Designing a minibinder against a DUF7344 domain

This site poses a problem of mixed chemistry. On the DUF7344 domain-containing protein from Natranaeroarchaeum, a largely helical surface sets nonpolar side chains among charged ones and histidines, so a binder must cover the greasy parts while giving the polar groups suitable partners. All structures and binding changes here are computed from modelled interfaces, not measured.

Target: MTTNTPSDSATAPPEELFGAVASEPRQVALRAIAATEDRPIELEHLAERVAGELHVGGATMTEAERVRIALHHNHLPKLEESGLIRYDEDGKTVDVAGNGLDRRVLELIEPTGMAD

Starting 63-residue binder: SRAVRYFRRELERVMRENPHDEEALARFESILVYFIEQGSDDEREKRELRRILREFRRRVAAR

Computed backbone of the complex, before any changes:
Amino acid sequence: MTTNTPSDSATAPPEELFGAVASEPRQVALRAIAATEDRPIELEHLAERVAGELHVGGATMTEAERVRIALHHNHLPKLEESGLIRYDEDGKTVDVAGNGLDRRVLELIEPTGMAD
Amino acid sequence: SRAVRYFRRELERVMRENPHDEEALARFESILVYFIEQGSDDEREKRELRRILREFRRRVAAR
Repeated sequence: MTTNTPSDSATAPPEELFGAVASEPRQVALRAIAATEDRPIELEHLAERVAGELHVGGATMTEAERVRIALHHNHLPKLEESGLIRYDEDGKTVDVAGNGLDRRVLELIEPTGMAD
Repeated sequence: SRAVRYFRRELERVMRENPHDEEALARFESILVYFIEQGSDDEREKRELRRILREFRRRVAAR
């Protein structure tokens, strides 16, 4: 059954935020969401982009499906719980939550700036 | 755990609908193994998923 306890990242505890961004797939997903100007992103499209970023030279269909399942059942719920995104689980679409991807969060997930 | 419920349902489905489809069986196993190794952050969840994986392998061996 779907959970629905999202919060805005502007008020997220530091511990919860670090947990959300500690995972490479979650960082890649957040960067992909932040880079997309279109309205809600379909889960399958996000999964293809994330899988492609995780696998140099592109991802196979199986790799994208693995990522989609992990996004749906673990990563997107965790990102929503931390207030960073909104995940319409039934519609399989993802959007940014309020101020969820503010400048500080975006700096934390940058590939070259992750450590500091 | 929602992932545990999903994979239990998927195990039953694949064994019911595709018990002789080696590609479908391999696909299920590959996704489950990936989730255990890379998709889950929860050791209790991983233990339950490993049980599902062992059950899957046992049922495939017994076909």

Each variant is made from the incumbent, the best design so far, and compared with it. All swaps are in the binder.

Q: F35, on the binder's second helix, rests against target I69, A70 and H73. How would you describe the impact of F35->Y?

A: Positive, the model predicts, and the variant becomes the incumbent. Y35 keeps those contacts, while binder I31 gains target R66 and the Q38 contact with target H75 appears as a backbone hydrogen bond. Tyrosine probably suits this partly polar patch by keeping the ring and adding a hydroxyl.

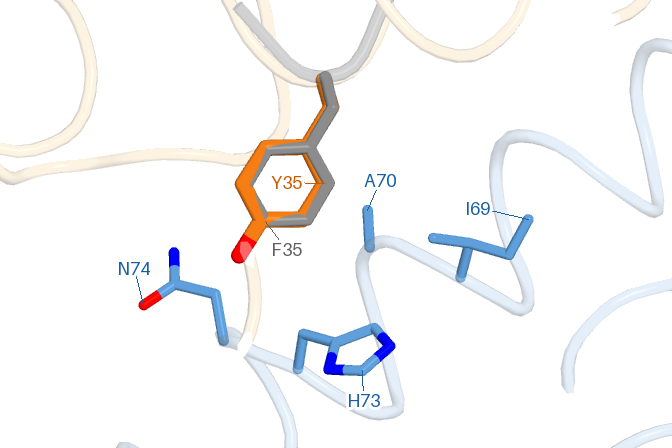
Close-up of F35->Y near target I69, A70, H73 and N74, with the old side chain gray, the new one orange and target residues blue. These views use one predicted model apiece and draw its polar contacts as dashes; the text follows the consensus of the predictions, so the two can differ.

Q: Neighboring Y34 lies against target R66 and V67. Is it true that Y34->W would leave binding unaffected?

A: No, predicted binding drops sharply. The model cannot place the variant reliably, so no contacts explain the loss. The larger ring may be hard to accommodate in this version of the binder.

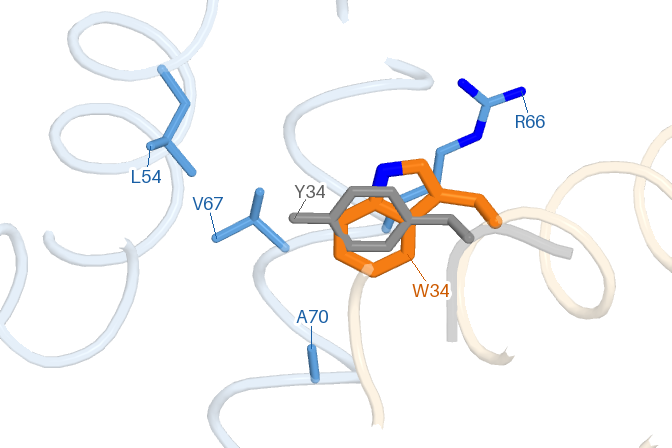
Close-up of Y34->W near target L54, R66, V67 and A70.

Q: R2, on the binder's first helix, forms a salt bridge with target E89, and Y34 meets target R66 and V67. Does R2->N/Y34->W reduce affinity?

A: Yes, predicted affinity falls, though less steeply than with Y34->W alone. Asparagine cannot form the salt bridge, but the binding geometry is too uncertain to say what either swap does.

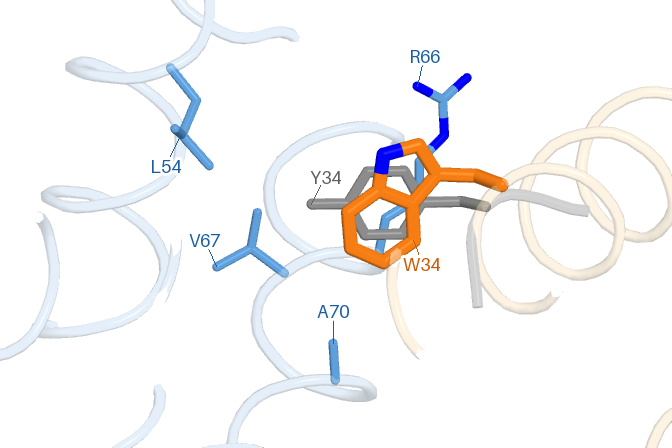
Close-up of Y34->W near target L54, R66, V67 and A70.

Q: Binder L32, on the second helix, has no lasting target contact, unlike R2 (target E89) and Y34 (target R66 and V67). What does R2->N/L32->V/Y34->W do to binding?

A: It greatly impairs predicted binding, and the incumbent stays. No dependable arrangement emerges, so adding the smaller valine is not enough to accommodate tryptophan here.

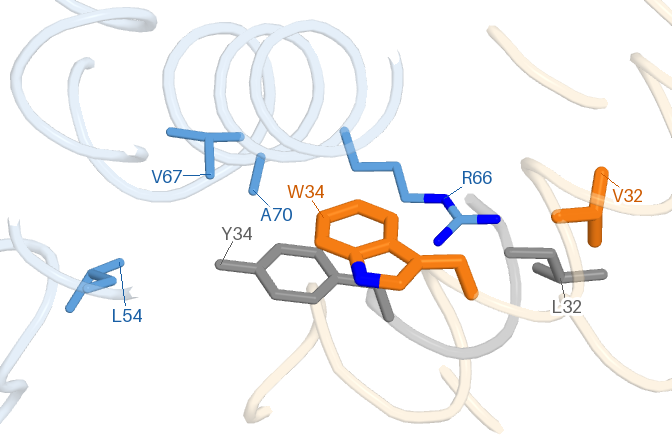
Close-up of Y34->W and L32->V with target L54, R66, V67 and A70.

Q: Binder R2 pairs with target E89, F7 grazes target I69, and R44 on the third helix makes no regular contact. Which binds more strongly, R2->N/F7->Q/R44->E or the incumbent?

A: The variant is predicted to be stronger and takes over. N2 only brushes target H73, Q7 still grazes I69, and E44 stays off the target. Binder Y35 gains target N74, while Q38 loses its bond to H75. The E89 salt bridge appears dispensable, but these contacts do not explain the gain, and no single swap can claim it.

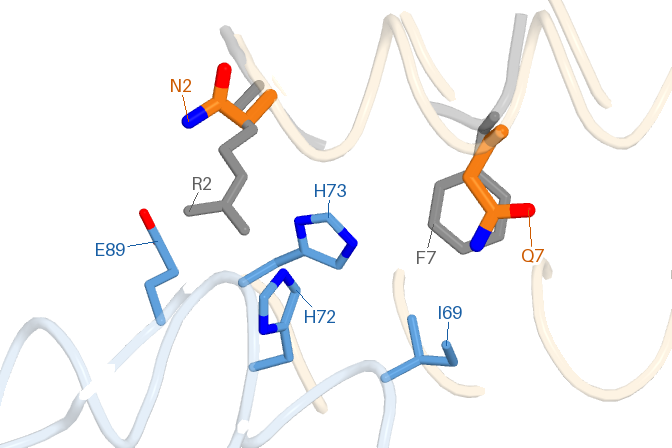
Close-up of R2->N and F7->Q near target I69, H72, H73 and E89.

Q: In this incumbent, Y34 still sits against target R66 and V67. How would you describe the impact of Y34->W?

A: Strongly negative, by prediction. The model again finds no convincing placement, so the three swaps just adopted do not suffice to support the larger ring.

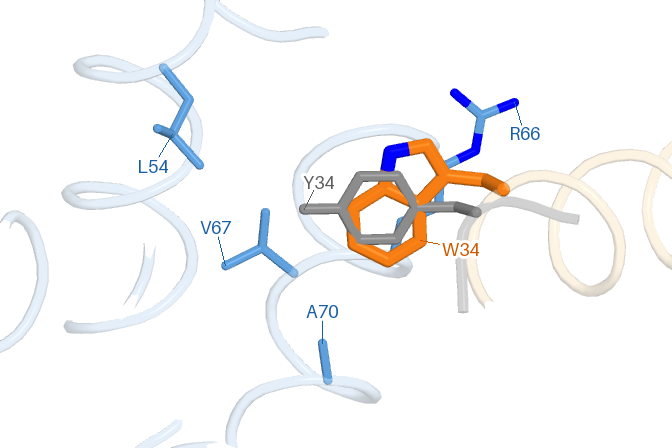
Close-up of Y34->W near target L54, R66, V67 and A70.

Q: Binder A3 touches target H73. On the second helix, R27 forms a salt bridge with target E65 and S30 hydrogen-bonds to target R66. Would A3->L/R27->Q/S30->L leave binding unaffected?

A: No, computed binding falls a long way, with no trustworthy geometry. Glutamine lacks the charge, leucine lacks the hydroxyl, and position 3 grows bulkier. Any of these could be responsible.

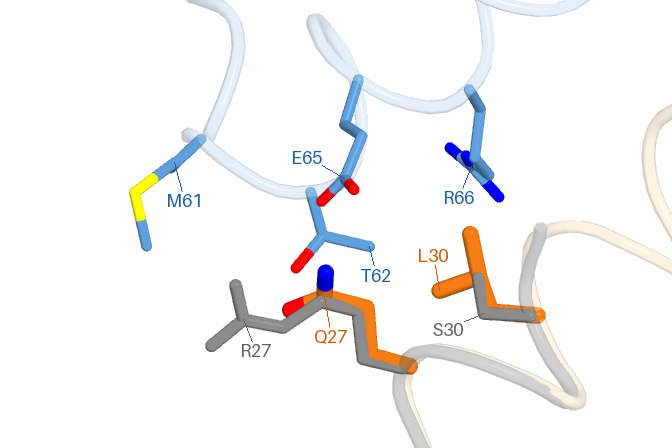
Close-up of R27->Q and S30->L, overlaid on the earlier design's pose, near target M61, T62, E65 and R66.

Q: A3, on the binder's first helix, presents its methyl group to target H73. Does A3->D reduce affinity?

A: Yes, the predicted reduction is large, and the variant finds no clear seat. This close contact may leave little room for a bigger side chain, especially a carboxylate that needs water around it.

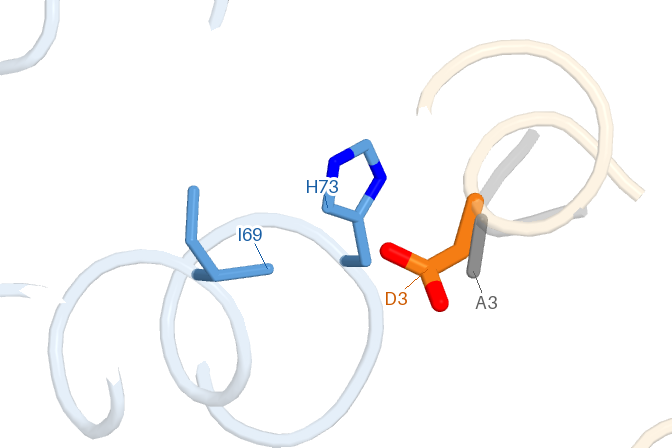
Close-up of A3->D, overlaid on the earlier design's pose, near target I69 and H73.

Q: Binder A3 meets target H73, R27 pairs with target E65, and Q38, late in the second helix, skims target H75. What does A3->I/R27->Y/Q38->M do to binding?

A: It severely impairs modelled binding. I3 keeps H73, Y27 leans on target T62 and E65, and M38 reaches target P25 and makes a backbone hydrogen bond with H75. However, the salt bridge is gone, binder I31 loses E65, and Y35 loses N74. The added bulk probably cannot repay those losses, though the blame cannot be divided.

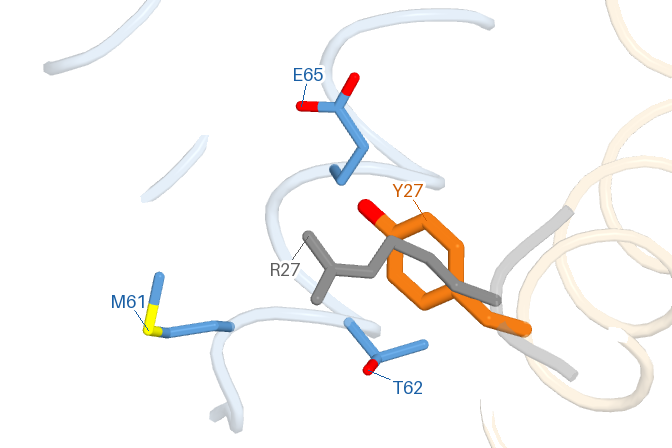
Close-up of R27->Y near target M61, T62 and E65.

Q: Neither L32 on the binder's second helix nor R47 on its third holds a target contact. Which binds more strongly, L32->V/R47->E or the incumbent?

A: The variant, according to the model, so both swaps are carried forward. The new residues also stay off the target, but binder Q38 regains its backbone bond to H75 and Y35 loses N74. The benefit is presumably indirect, perhaps through helix packing or overall charge.

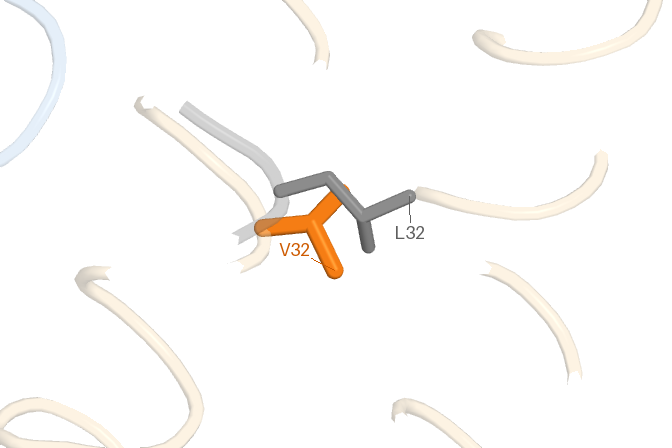
Close-up of L32->V, with no target residue near enough to draw.

Q: D41, in a binder loop, forms a salt bridge with target R26, hydrogen-bonds to N74 and lies against K78. How would you describe the impact of D41->L?

A: Very negative, the prediction says, and the binder's position becomes uncertain. Leucine is close to aspartate in size but offers neither charge nor a side-chain hydrogen bond, which this basic patch probably requires.

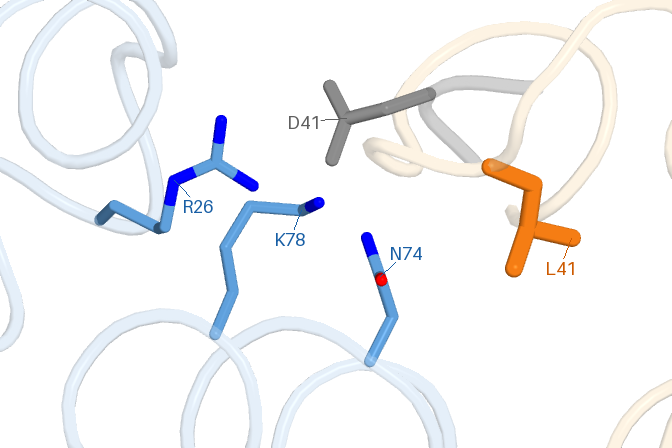
Close-up of D41->L, overlaid on the earlier design's pose, near target R26, N74 and K78.

Q: Binder E10, on the first helix, has no persistent contact, while R27 and S30 engage target E65 and R66 respectively. Is it true that E10->R/R27->K/S30->E would leave binding unaffected?

A: No, binding is expected to drop steeply. Lysine keeps the positive charge and glutamate could in principle pair with R66, yet no reliable complex forms in the model. Matching charges on paper is not enough here, and the cause remains unresolved.

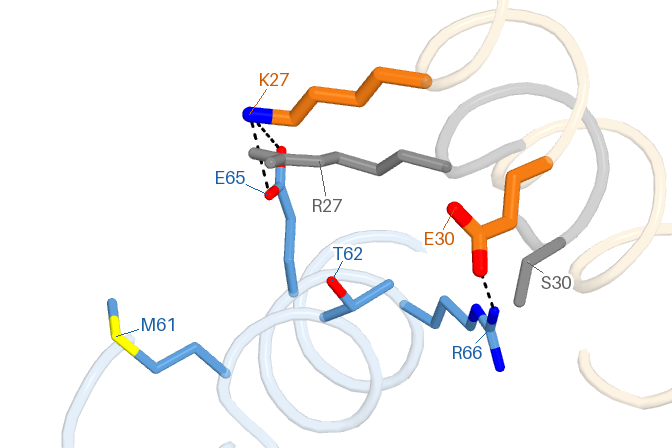
Close-up of S30->E and R27->K near target M61, T62, E65 and R66.

Q: Binder R27 pairs with target E65, and V33 on the same helix has no stable contact. Does R27->E/V33->E reduce affinity?

A: Yes, it lowers predicted affinity. E27 only grazes target T62, E33 stays clear, and binder I31 loses E65. Replacing attraction to E65 with repulsion is the likely cost, although V33->E may contribute.

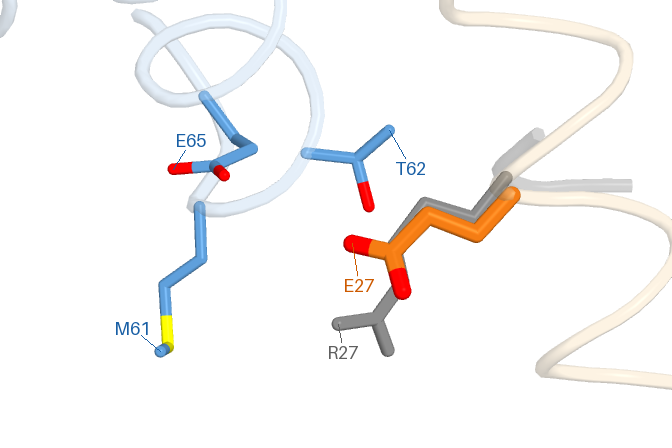
Close-up of R27->E near target M61, T62 and E65.

Q: Binder Q38 makes a backbone hydrogen bond with target H75. What does Q38->L do to binding?

A: It weakens computed binding. L38 keeps that bond and adds contact with target P25, so the contacts alone do not explain the loss. This spot may prefer a polar side chain, which would also fit the result with methionine.

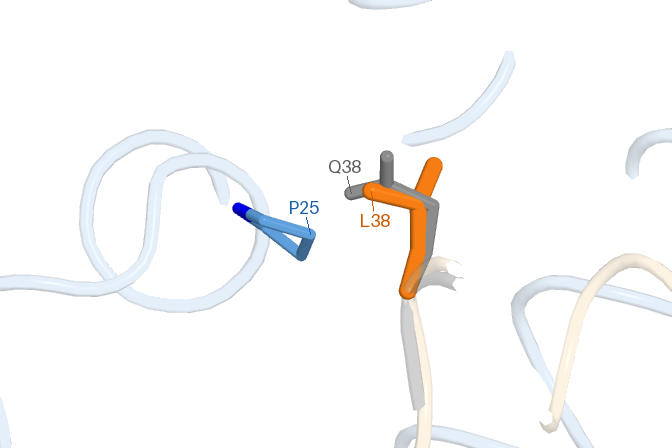
Close-up of Q38->L near target P25.

Q: Binder I31 nestles against target E65, R66 and I69, and Y34 against R66 and V67. Which binds more strongly, I31->D/Y34->E or the incumbent?

A: The incumbent, by a wide predicted margin. The variant cannot be placed with confidence. Both swaps put acids where nonpolar surface covered the target helix, probably costing more than any attraction to R66 returns.

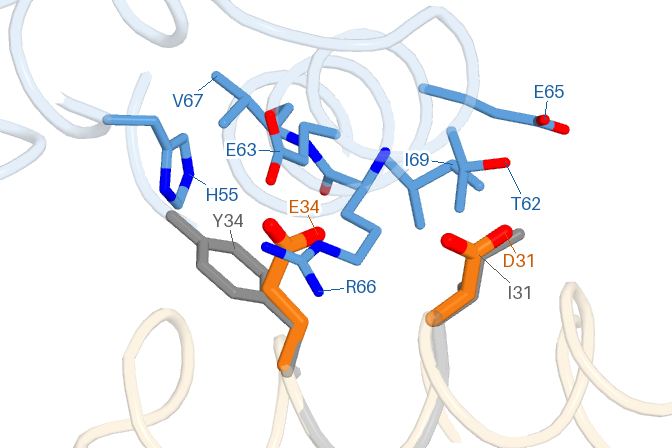
Close-up of Y34->E and I31->D, overlaid on the earlier design's pose, near target H55, T62, E63, E65, R66, V67 and I69.

Q: With V32 and E47 in the binder, Y34 still contacts target R66 and V67. How would you describe the impact of Y34->W?

A: Positive in this prediction, and the swap is kept. W34 retains R66 and V67 and extends to target P25, L54 and A70, plausibly covering more nonpolar surface. The same swap lost just before L32->V/R47->E was adopted, so that pair seems to enable it, for reasons the contacts do not reveal. V32 did not rescue it earlier alongside R2->N.

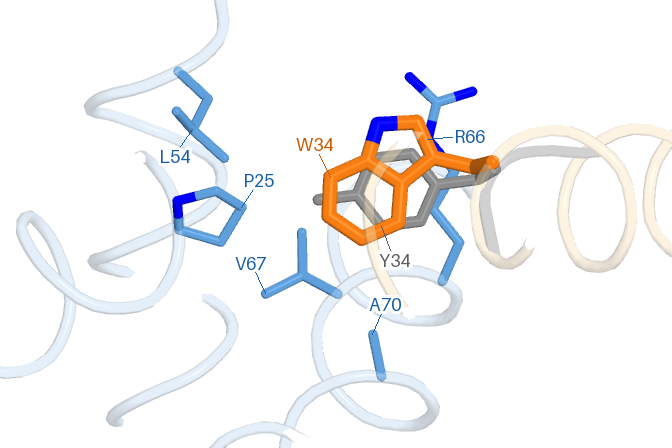
Close-up of Y34->W near target P25, L54, R66, V67 and A70.

That last variant is the best overall. It carries R2->N/F7->Q/L32->V/Y34->W/F35->Y/R44->E/R47->E, has a confidently modelled interface, and is predicted to bind far better than the start.

Final binder: SNAVRYQRRELERVMRENPHDEEALARFESIVVWYIEQGSDDEEEKEELRRILREFRRRVAAR

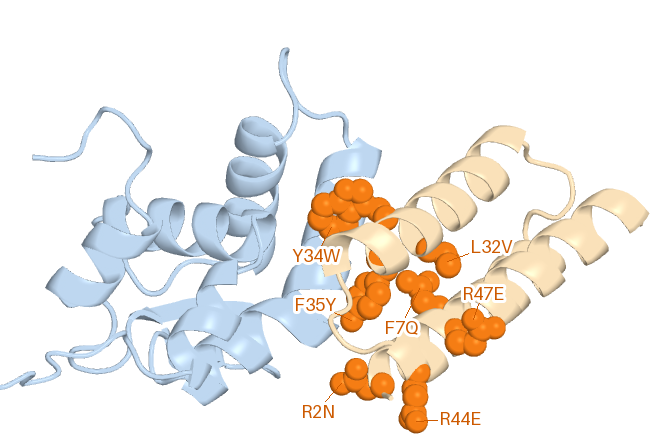
The final complex, with the target pale blue, the binder pale orange and side chains that differ from the start as orange spheres.

For this target, the predictions favor a nonpolar and aromatic center on the binder's second helix: I31 against target E65, R66 and I69, Y35 over I69, A70 and H73, and a large ring at 34 by R66 and V67. Tryptophan wins there only in the final background. From the first helix, a small A3 meets target H73, and Y6, never varied, covers I69 and H73.

Around that center, the predictions favor polar partners: binder D41 for target R26, N74 and K78, and glutamine at 38, whose backbone bond to H75 sits beside that of G39 to N74. Binder R27 for target E65 and S30 for R66 also look worth keeping, though they were changed only alongside other swaps. The predictions disfavor acid at 3 or at 31 and 34 together, leucine at 38 or 41, and giving up the arginine at 27 for extra bulk.